The target is a CheY chemotaxis protein, or CheY-like receiver domain, from Anoxynatronum.

Target sequence: MPTTVMVVNDSAFEKMVMGNTLEEMGYHAVLTDEFQVEKVIVQEKPAVVLVNLVMENTTGEQLILRLRQLWPQGAYVLTSCSRDKLEALKDHEALSGIMATPVTRDRLRRVMDEVIKAI

Starting nanobody, numbered sequentially along the chain: QVQLQESGGGLVQPGGSLRLSCAASGSIISNMGMGWYRQAPGKQRELVAAIDTSGKPNYADSVKGRFTISRDNAKNTVYLQMNSLKPEDTAVYYCTALRRVRSSLYWGQGTQVTVSS

In silico complex, binder last:
Amino acid sequence: MPTTVMVVNDSAFEKMVMGNTLEEMGYHAVLTDEFQVEKVIVQEKPAVVLVNLVMENTTGEQLILRLRQLWPQGAYVLTSCSRDKLEALKDHEALSGIMATPVTRDRLRRVMDEVIKAI
Amino acid sequence: QVQLQESGGGLVQPGGSLRLSCAASGSIISNMGMGWYRQAPGKQRELVAAIDTSGKPNYADSVKGRFTISRDNAKNTVYLQMNSLKPEDTAVYYCTALRRVRSSLYWGQGTQVTVSS
């Protein structure tokens, strides 16, 4: 079975781009938002969860803290178009990694290789 | 399972316009994000436009100001109005859809757009 990667974002555009890239690389992508993710994460059993930093109703690092309580087995990666905000949070204990957006195939591959080793 | 069928493609001169339609069946699009990808020969697919359930559109920089995505939930249909077409817009255009929860992308079969003098 392909590795399941969950994407949490409130933008349909960004989810479509991330989902297409993940599926082209051979992952099973599950695309959701900050309102639905807590309801489905245990059922989906993702190995990796990519969580966008800026969302309307929460920040990504705050959401990751809650998701880790529900699904501690996952690797959690914070994503943002702001490199400065990512660097400021890179050493946060709850994060397994960070990844700048917009996504590229190379950038996604490096992050996935890093975080899957740590699982 | 949602099924997506594109129409409206064809041959058009540079500077011309086309309107693509994507009819959905098997699910109501009002609960789905909808989008348009394109793929030119020998190139990777690129997302050119998407519209969320609230009706908020987003565009790739290469088409911003020229393309308009819209949805008609009553007709279960999404449109892409393409104006000021350029030869580099030549591609197969695919309708895509995304459910709110537990979704992979759903894809249509594609419609060819050719911009040539």
């Amino acid at each position: 079975m392909p590795t399941t990667v969950m994407v949490v974002n409130d933008s349909a555009f960004e989810k479509m781009v991330m989902g297409n890239t993940l599926e082209e690389m051979g992952y099973h992508a599950v695309l959701t938002d900050e309102f639905q993710v807590e309801k489905v994460i245990v059922q989906e059993k993702p190995a990796v969860v990519l969580v966008n930093l800026v969302m309307e109703n929460t920040t990504g690092e705050q959401l990751i803290l809650r998701l880790r309580q529900l699904w501690p087995q996952g690797a959690y990666v914070l994503t943002s178009c702001s490199r400065d905000k990512l660097e400021a949070l890179k050493d946060h204990e709850a994060l397994s990694g960070i990844m700048a957006t917009p996504v590229t195939r190379d950038r996604l591959r490096r992050v996935m290789d890093e975080v899957i080793k740590a699982i | 399972q949602v099924q997506l069928q594109e129409s409206g493609g064809g041959l058009v001169q540079p500077g011309g316009s086309l309107r693509l339609s994507c009819a959905a069946s098997g699910s109501i699009i009002s609960n789905m994000g909808m989008g348009w990808y394109r793929q030119a020969p020998g190139k990777q697919r690129e997302l050119v436009a998407a519209i969320d359930t609230s009706g908020k559109p987003n565009y790739a920089d290469s088409v911003k100001g020229r393309f308009t995505i819209s949805r008609d939930n009553a007709k279960n249909t999404v449109y892409l109005q393409m104006n000021s077409l350029k030869p580099e817009d030549t591609a197969v255009y695919y309708c895509t859809a995304l459910r709110r929860v537990r979704s992979s992308l759903y894809w249509g079969q594609g419609t060819q757009v050719t911009v040539s003098s």

Nothing here was measured experimentally: all structures and binding effects are computational predictions.

## Candidate 1: positions 35 and 101

The starting nanobody, our first reference, receives tryptophan in place of Gly35 in CDR1 and isoleucine in place of Val101 in CDR3. Gly35 grazes the target's Met16, while Val101 rests against its Gln36 and Val40. If these substitutions were made, binding would probably be severely compromised. No reliable pose emerges. Tryptophan may not fit where glycine sat, but the two effects cannot be separated.

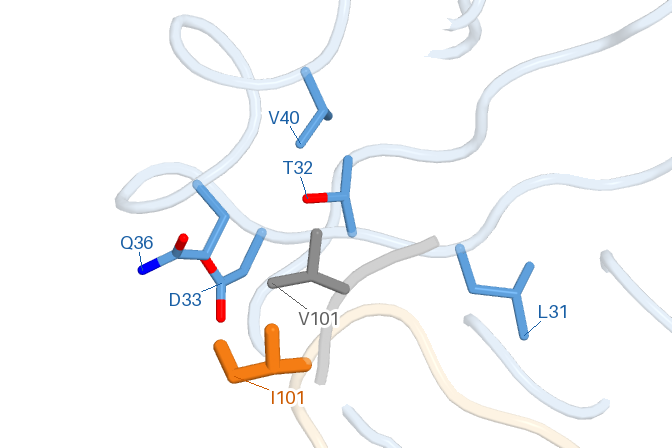
Isoleucine in place of Val101 near the target's Gln36 and Val40, with the old side chain gray, the new one orange and target residues blue. Each close-up shows one of several predicted models, with close polar atoms joined by dashes; some don't hold up in repeat predictions, and the text doesn't count them.

## Candidate 2: position 103

Leucine goes in place of Ser103, a CDR3 residue whose backbone hydrogen-bonds to the backbone of Leu31 in a target strand. Given this substitution, the variant is expected to fall far short of the reference in binding. The model cannot place it confidently. Leucine can make the same backbone bond, so the likelier difficulty is fitting a bigger side chain so close to the strand.

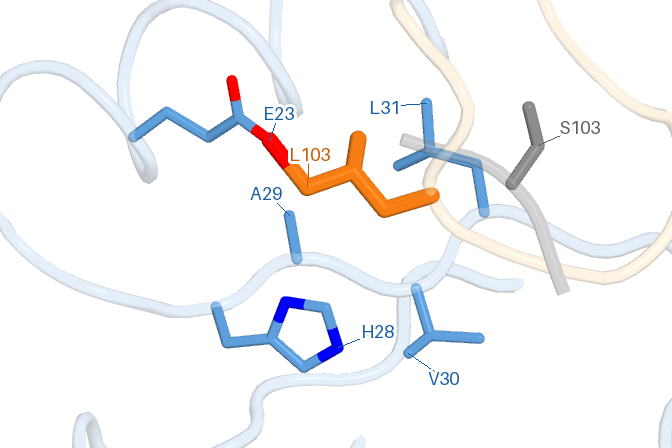
Leucine in place of Ser103, beside the target's Ala29, Val30 and Leu31.

## Candidate 3: position 57

Threonine goes in place of Pro57 in CDR2, which has no lasting contact with the target. The binder is predicted to bind about as before. Threonine also stays clear of the target, which probably explains the tolerance. The reference is unchanged.

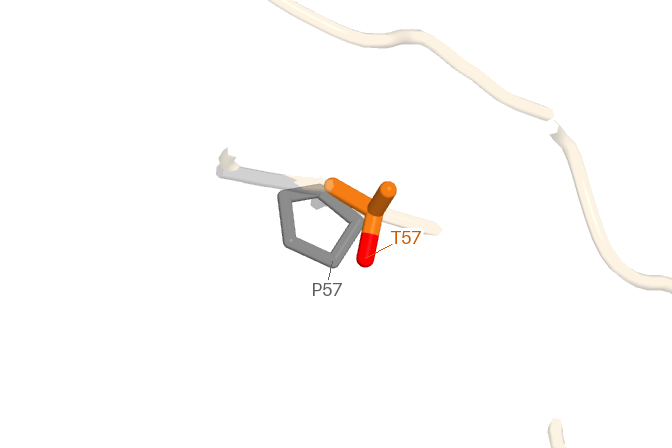
Threonine in place of Pro57, with no target residue near enough to be drawn.

## Candidate 4: positions 58 and 103

This candidate has proline in place of Asn58, which lies against the target's Phe13, and tyrosine in place of Ser103, the backbone partner of the target's Leu31. With both, binding would probably be badly impaired. There is no dependable pose to inspect. Proline could distort CDR2 and tyrosine could crowd the target strand, and either might suffice.

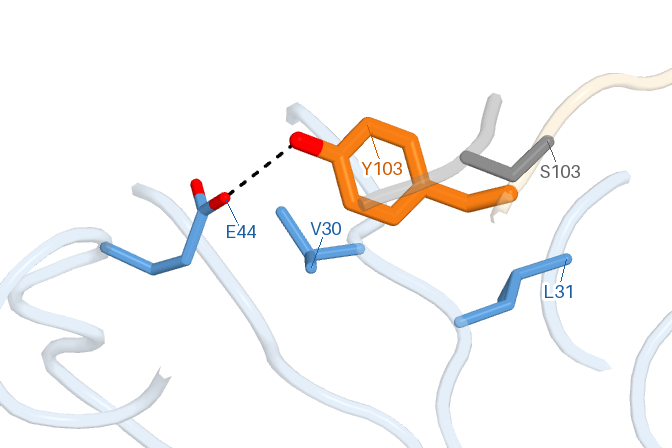
Tyrosine in place of Ser103, with the target's Val30, Leu31 and Glu44.

## Candidate 5: positions 35 and 96

Alanine goes in place of Gly35 and serine in place of Thr96, at the base of CDR3. Both original residues just brush the target's Met16. Given this pair, the variant is expected to bind less well than the reference. Its placement is uncertain. One substitution adds a methyl group and the other removes one, so the fit around that methionine may be exacting, though neither is tested alone.

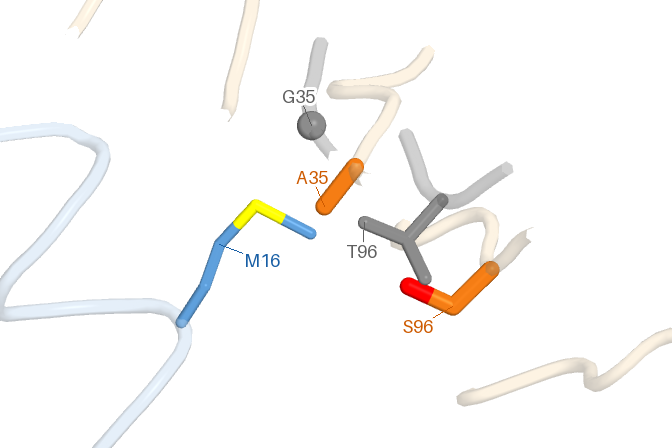
Alanine in place of Gly35 and serine in place of Thr96, near the target's Met16.

## Candidate 6: positions 99 and 101

CDR3 takes leucine in place of Arg99, which skims the target's Leu31, and tryptophan in place of Val101, which meets its Gln36 and Val40. The binder is now predicted to bind less readily. No convincing complex forms in the model. Tryptophan may be too bulky for the valine's site, but losing the arginine could also matter.

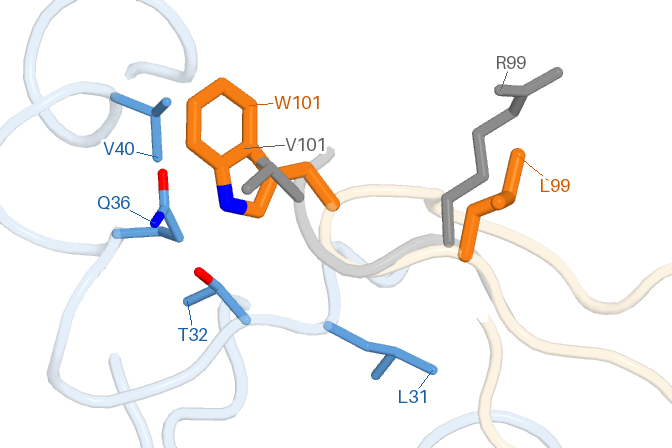
Tryptophan in place of Val101 and leucine in place of Arg99, with the target's Leu31, Gln36 and Val40.

## Candidate 7: position 102

Isoleucine goes in place of Arg102, which lies along the target's Glu44 and forms a salt bridge with it. If this substitution were made, binding would probably improve. Ile102 still touches Glu44 and also packs against the target's Val30 and Val40. The binder's Val101 gains a backbone hydrogen bond to the target's Thr32, while its Arg100 loses a salt bridge to the target's Asp33.

Exposed salt bridges often contribute little, because water solvates both partners well. Covering two valines with a branched hydrocarbon side chain is plausibly worth more. This candidate becomes the reference.

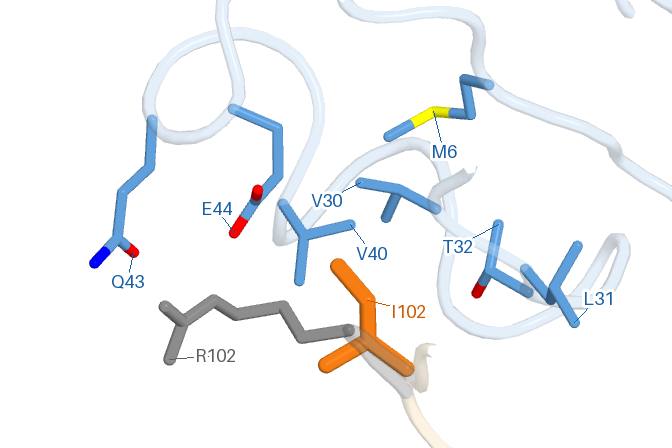
Isoleucine in place of Arg102, among the target's Val30, Val40 and Glu44.

## Candidate 8: positions 102 and 105

Arginine returns in place of Ile102, which covers the target's Val30, Val40 and Glu44. Arginine also goes in place of the binder's Leu105, which touches the target's Met16, Gly19, Asn20 and Leu31. Given both, the variant is expected to trail the reference by a wide margin. No trustworthy pose results. The starting design had Arg102 and a defined interface, so suspicion falls on position 105, where a charge enters a largely nonpolar site.

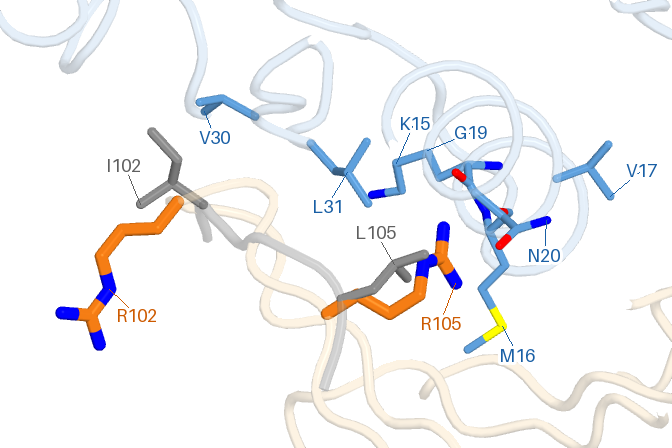
Arginine in place of Ile102 and Leu105, laid onto the earlier design's pose near the target's Met16, Asn20, Val30 and Leu31.

## Candidate 9: positions 96 and 102

Tryptophan goes in place of Thr96, now resting on the target's Met16, and valine in place of Ile102, which meets its Val30, Val40 and Glu44. The binder is predicted to bind far less readily. The model settles on no clear arrangement. Tryptophan may crowd the methionine and valine may cover less of its patch, but their shares are unknown.

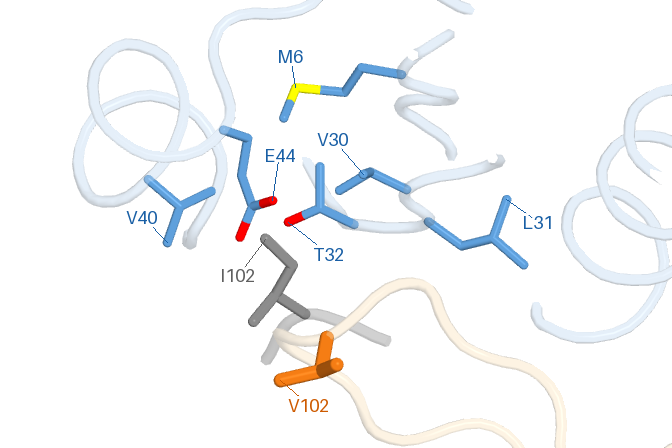
Valine in place of Ile102, near the target's Val30, Val40 and Glu44.

## Candidate 10: position 103

Arginine goes in place of Ser103, whose backbone pairs with the target's Leu31. With this substitution, binding would probably suffer greatly. The pose is unresolved. Arginine and leucine differ sharply in chemistry yet fare similarly here, which suggests that size is the problem.

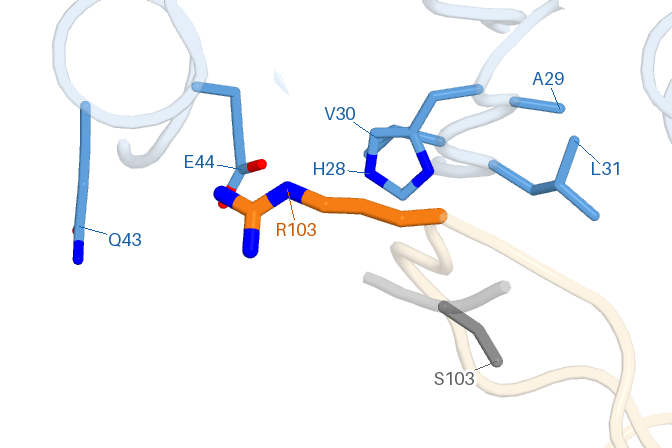
Arginine in place of Ser103, laid onto the earlier design's pose beside the target's Val30, Leu31 and Glu44.

## Candidate 11: positions 33 and 58

Serine goes in place of Gly33 in CDR1, which lightly touches the target's Ala12 and Met16, and tyrosine in place of Asn58, which contacts its Phe13. Given these substitutions, the variant is expected to surpass the reference in binding.

Ser33 keeps the same faint contacts, and Tyr58 packs on Phe13. In the binder's framework, Trp107 gains a hydrogen bond to the target's Glu23, while Leu47 loses contact with the target's Met16 and Val17. An aromatic ring is a natural partner for phenylalanine, but serine may contribute too. Both are carried into the new reference.

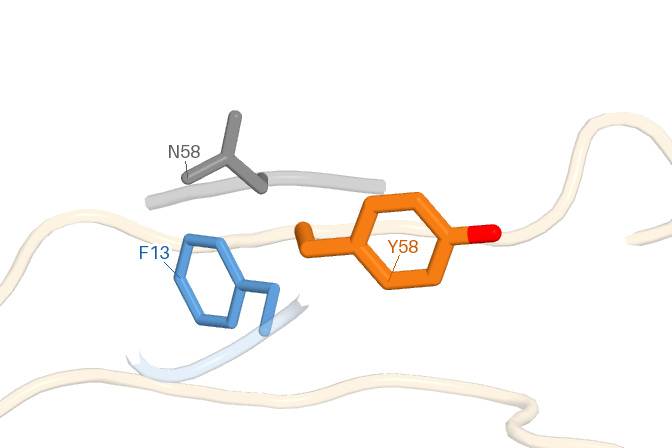
Tyrosine in place of Asn58, against the target's Phe13.

## Candidate 12: positions 29 and 57

Valine goes in place of Ile29, a CDR1 residue with no persistent target contact, and threonine in place of Pro57, which now grazes the target's Phe13. The binder is predicted to bind more readily. Val29 stays off the target and Thr57 touches Phe13 only lightly, while the binder's Ala50 gains contact with the target's Met16.

The substituted residues' own contacts do not explain the gain. Threonine alone was neutral in an earlier background, so a subtle adjustment of the loops is only a guess. This pair joins the reference.

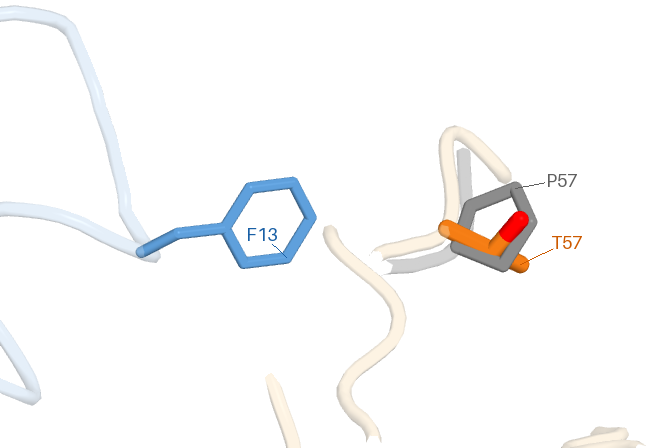
Threonine in place of Pro57, near the target's Phe13.

## Candidate 13: position 103

The updated reference receives arginine in place of Ser103, still paired with the backbone of the target's Leu31. If this substitution were made, binding would probably be heavily compromised.

This time there is a pose, and the bond to Leu31 survives. However, the binder's Val101 loses its hydrogen bond to the target's Thr32 and its contact with Gln36, and the binder's Ala50 leaves the target's Met16. Accommodating the long side chain seems to unsettle contacts elsewhere.

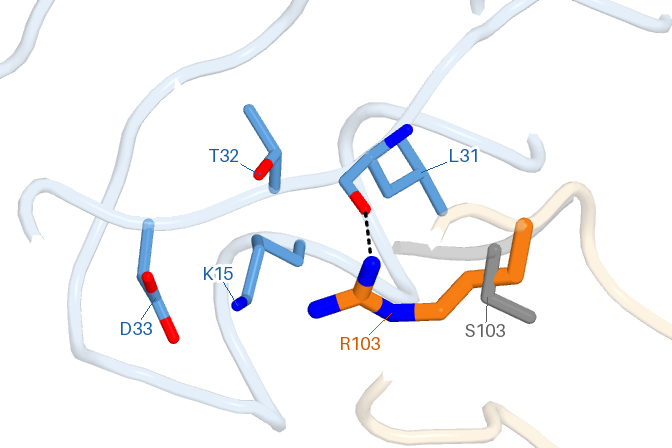
Arginine in place of Ser103, with the target's Lys15, Leu31, Thr32 and Asp33.

## Candidate 14: positions 100 and 103

Aspartate goes in place of Arg100, now only brushing the target's Asp33, and arginine in place of Ser103, the partner of its Leu31. Given both, the variant is expected to bind far less well than the reference. Asp100 makes no stable contact, Arg103 scarcely reaches Leu31, and the binder's Ala50 and Val101 suffer the same losses as before. Arg103 alone is similarly damaging, so little can be inferred about aspartate.

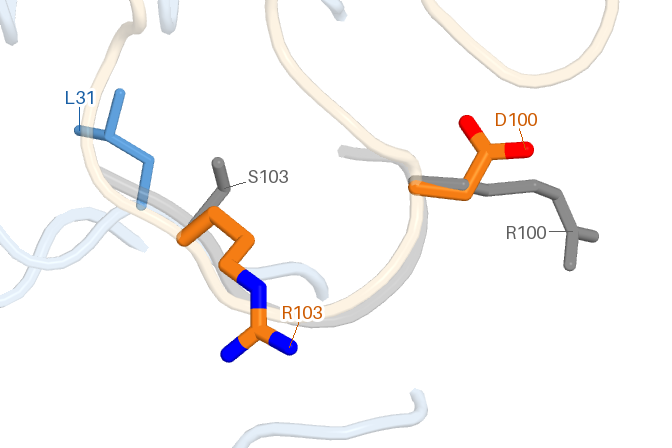
Arginine in place of Ser103 and aspartate in place of Arg100, with the target's Leu31.

## Candidate 15: positions 32 and 103

Tyrosine goes in place of Met32, a CDR1 residue without regular target contact, and arginine in place of Ser103, which bonds to the target's Leu31. The binder is predicted to bind much less readily. It cannot be positioned with confidence. Arg103 could account for the decline, leaving the effect of tyrosine unknown.

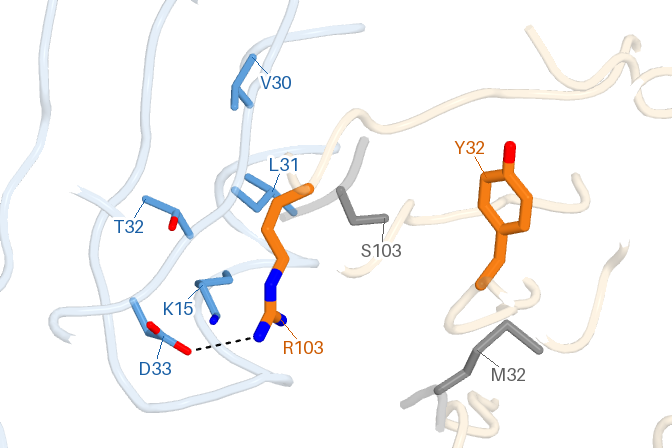
Arginine in place of Ser103 and tyrosine in place of Met32, with the target's Val30, Leu31 and Thr32.

## Candidate 16: positions 102 and 103

Glutamate goes in place of Ile102, which packs against the target's Val30, Val40 and Glu44, and arginine in place of Ser103, paired with its Leu31. With both, binding would probably be far weaker.

Glu102 takes over the backbone bond to Leu31, while Arg103 touches the target's His28 and forms a salt bridge with Glu44. The loop appears to have slipped by one residue, giving up the nonpolar packing at position 102. The binder's Ala50, Val101 and Leu105 also lose their links to the target's Met16, Thr32 and Glu23, respectively.

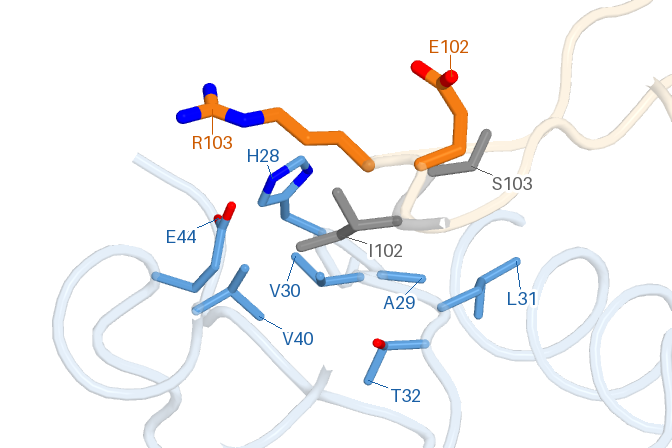
Glutamate in place of Ile102 and arginine in place of Ser103, near the target's His28, Leu31 and Glu44.

## Candidate 17: positions 55 and 103

Aspartate goes in place of Gly55, a CDR2 residue with no consistent target contact, and arginine in place of Ser103, the backbone partner of the target's Leu31. Given this pair, the variant is expected to fall well below the reference in binding. Asp55 finds no partner, Arg103 only skims Leu31, and the losses at the binder's Ala50 and Val101 recur. Arginine again seems sufficient to explain the result.

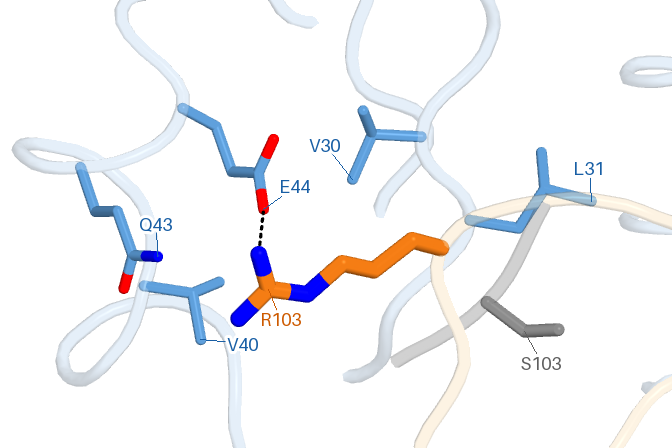
Arginine in place of Ser103, with the target's Val30, Leu31, Val40 and Glu44.

## Candidate 18: positions 99 and 103

Serine goes in place of Arg99, now without a steady target contact, and arginine in place of Ser103, bonded to the target's Leu31. The binder is predicted to bind far less readily.

Ser99 stays off the target. Arg103 keeps the backbone bond, packs on the target's Val30, Leu31 and Val40, and forms a salt bridge with its Glu44. Yet the binder's Ala50 and Val101 lose the same contacts again. A residue can look well connected while apparently costing the rest of the interface more than it adds.

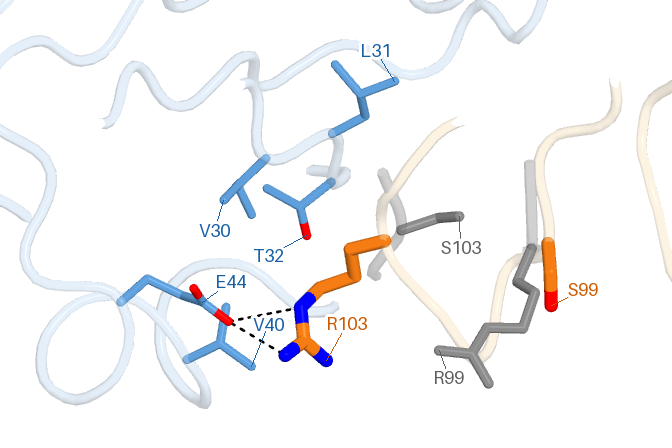
Arginine in place of Ser103 and serine in place of Arg99, with the target's Val30, Leu31, Val40 and Glu44.

## What the predictions favor

The best design overall is candidate 12, carrying Val29, Ser33, Thr57, Tyr58 and Ile102. It has a confidently modelled interface and is predicted to bind far better than the starting nanobody.

Final sequence: QVQLQESGGGLVQPGGSLRLSCAASGSIVSNMSMGWYRQAPGKQRELVAAIDTSGKTYYADSVKGRFTISRDNAKNTVYLQMNSLKPEDTAVYYCTALRRVISSLYWGQGTQVTVSS

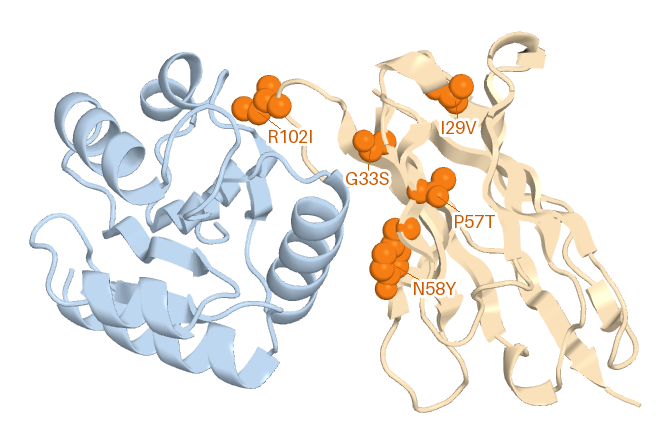
The final complex, with the target pale blue, the binder pale orange and side chains that differ from the start as orange spheres.

Along the target's strand, the predictions favor a closely fitted CDR3. The binder's Val101 and Ser103 hydrogen-bond through their backbones to the target's Thr32 and Leu31. Between them, position 102 prefers nonpolar isoleucine over arginine for covering the target's Val30 and Val40. Position 103 does best with its small serine, since every leucine, tyrosine or arginine variant is predicted to bind much worse.

On the neighboring helix, the target's Phe13 is met by the binder's Ala50, Asp52, Lys56 and Tyr58, with an aromatic ring at 58 favored at least alongside Ser33. The target's Met16 is covered by the binder's nonpolar Ala50, Leu98 and Leu105. Framework residues supply polar links: Tyr37 to the backbone of the target's Met16, Arg45 to its Asn20 and Glu24, and Trp107 to its Glu23.

The predictions argue against bulk at binder position 103 and against trading nonpolar packing at 102 or 105 for charge, even where a salt bridge is available. More tentatively, because these substitutions came only in pairs, they favor keeping Gly35, Thr96 and Val101 and avoiding proline at 58.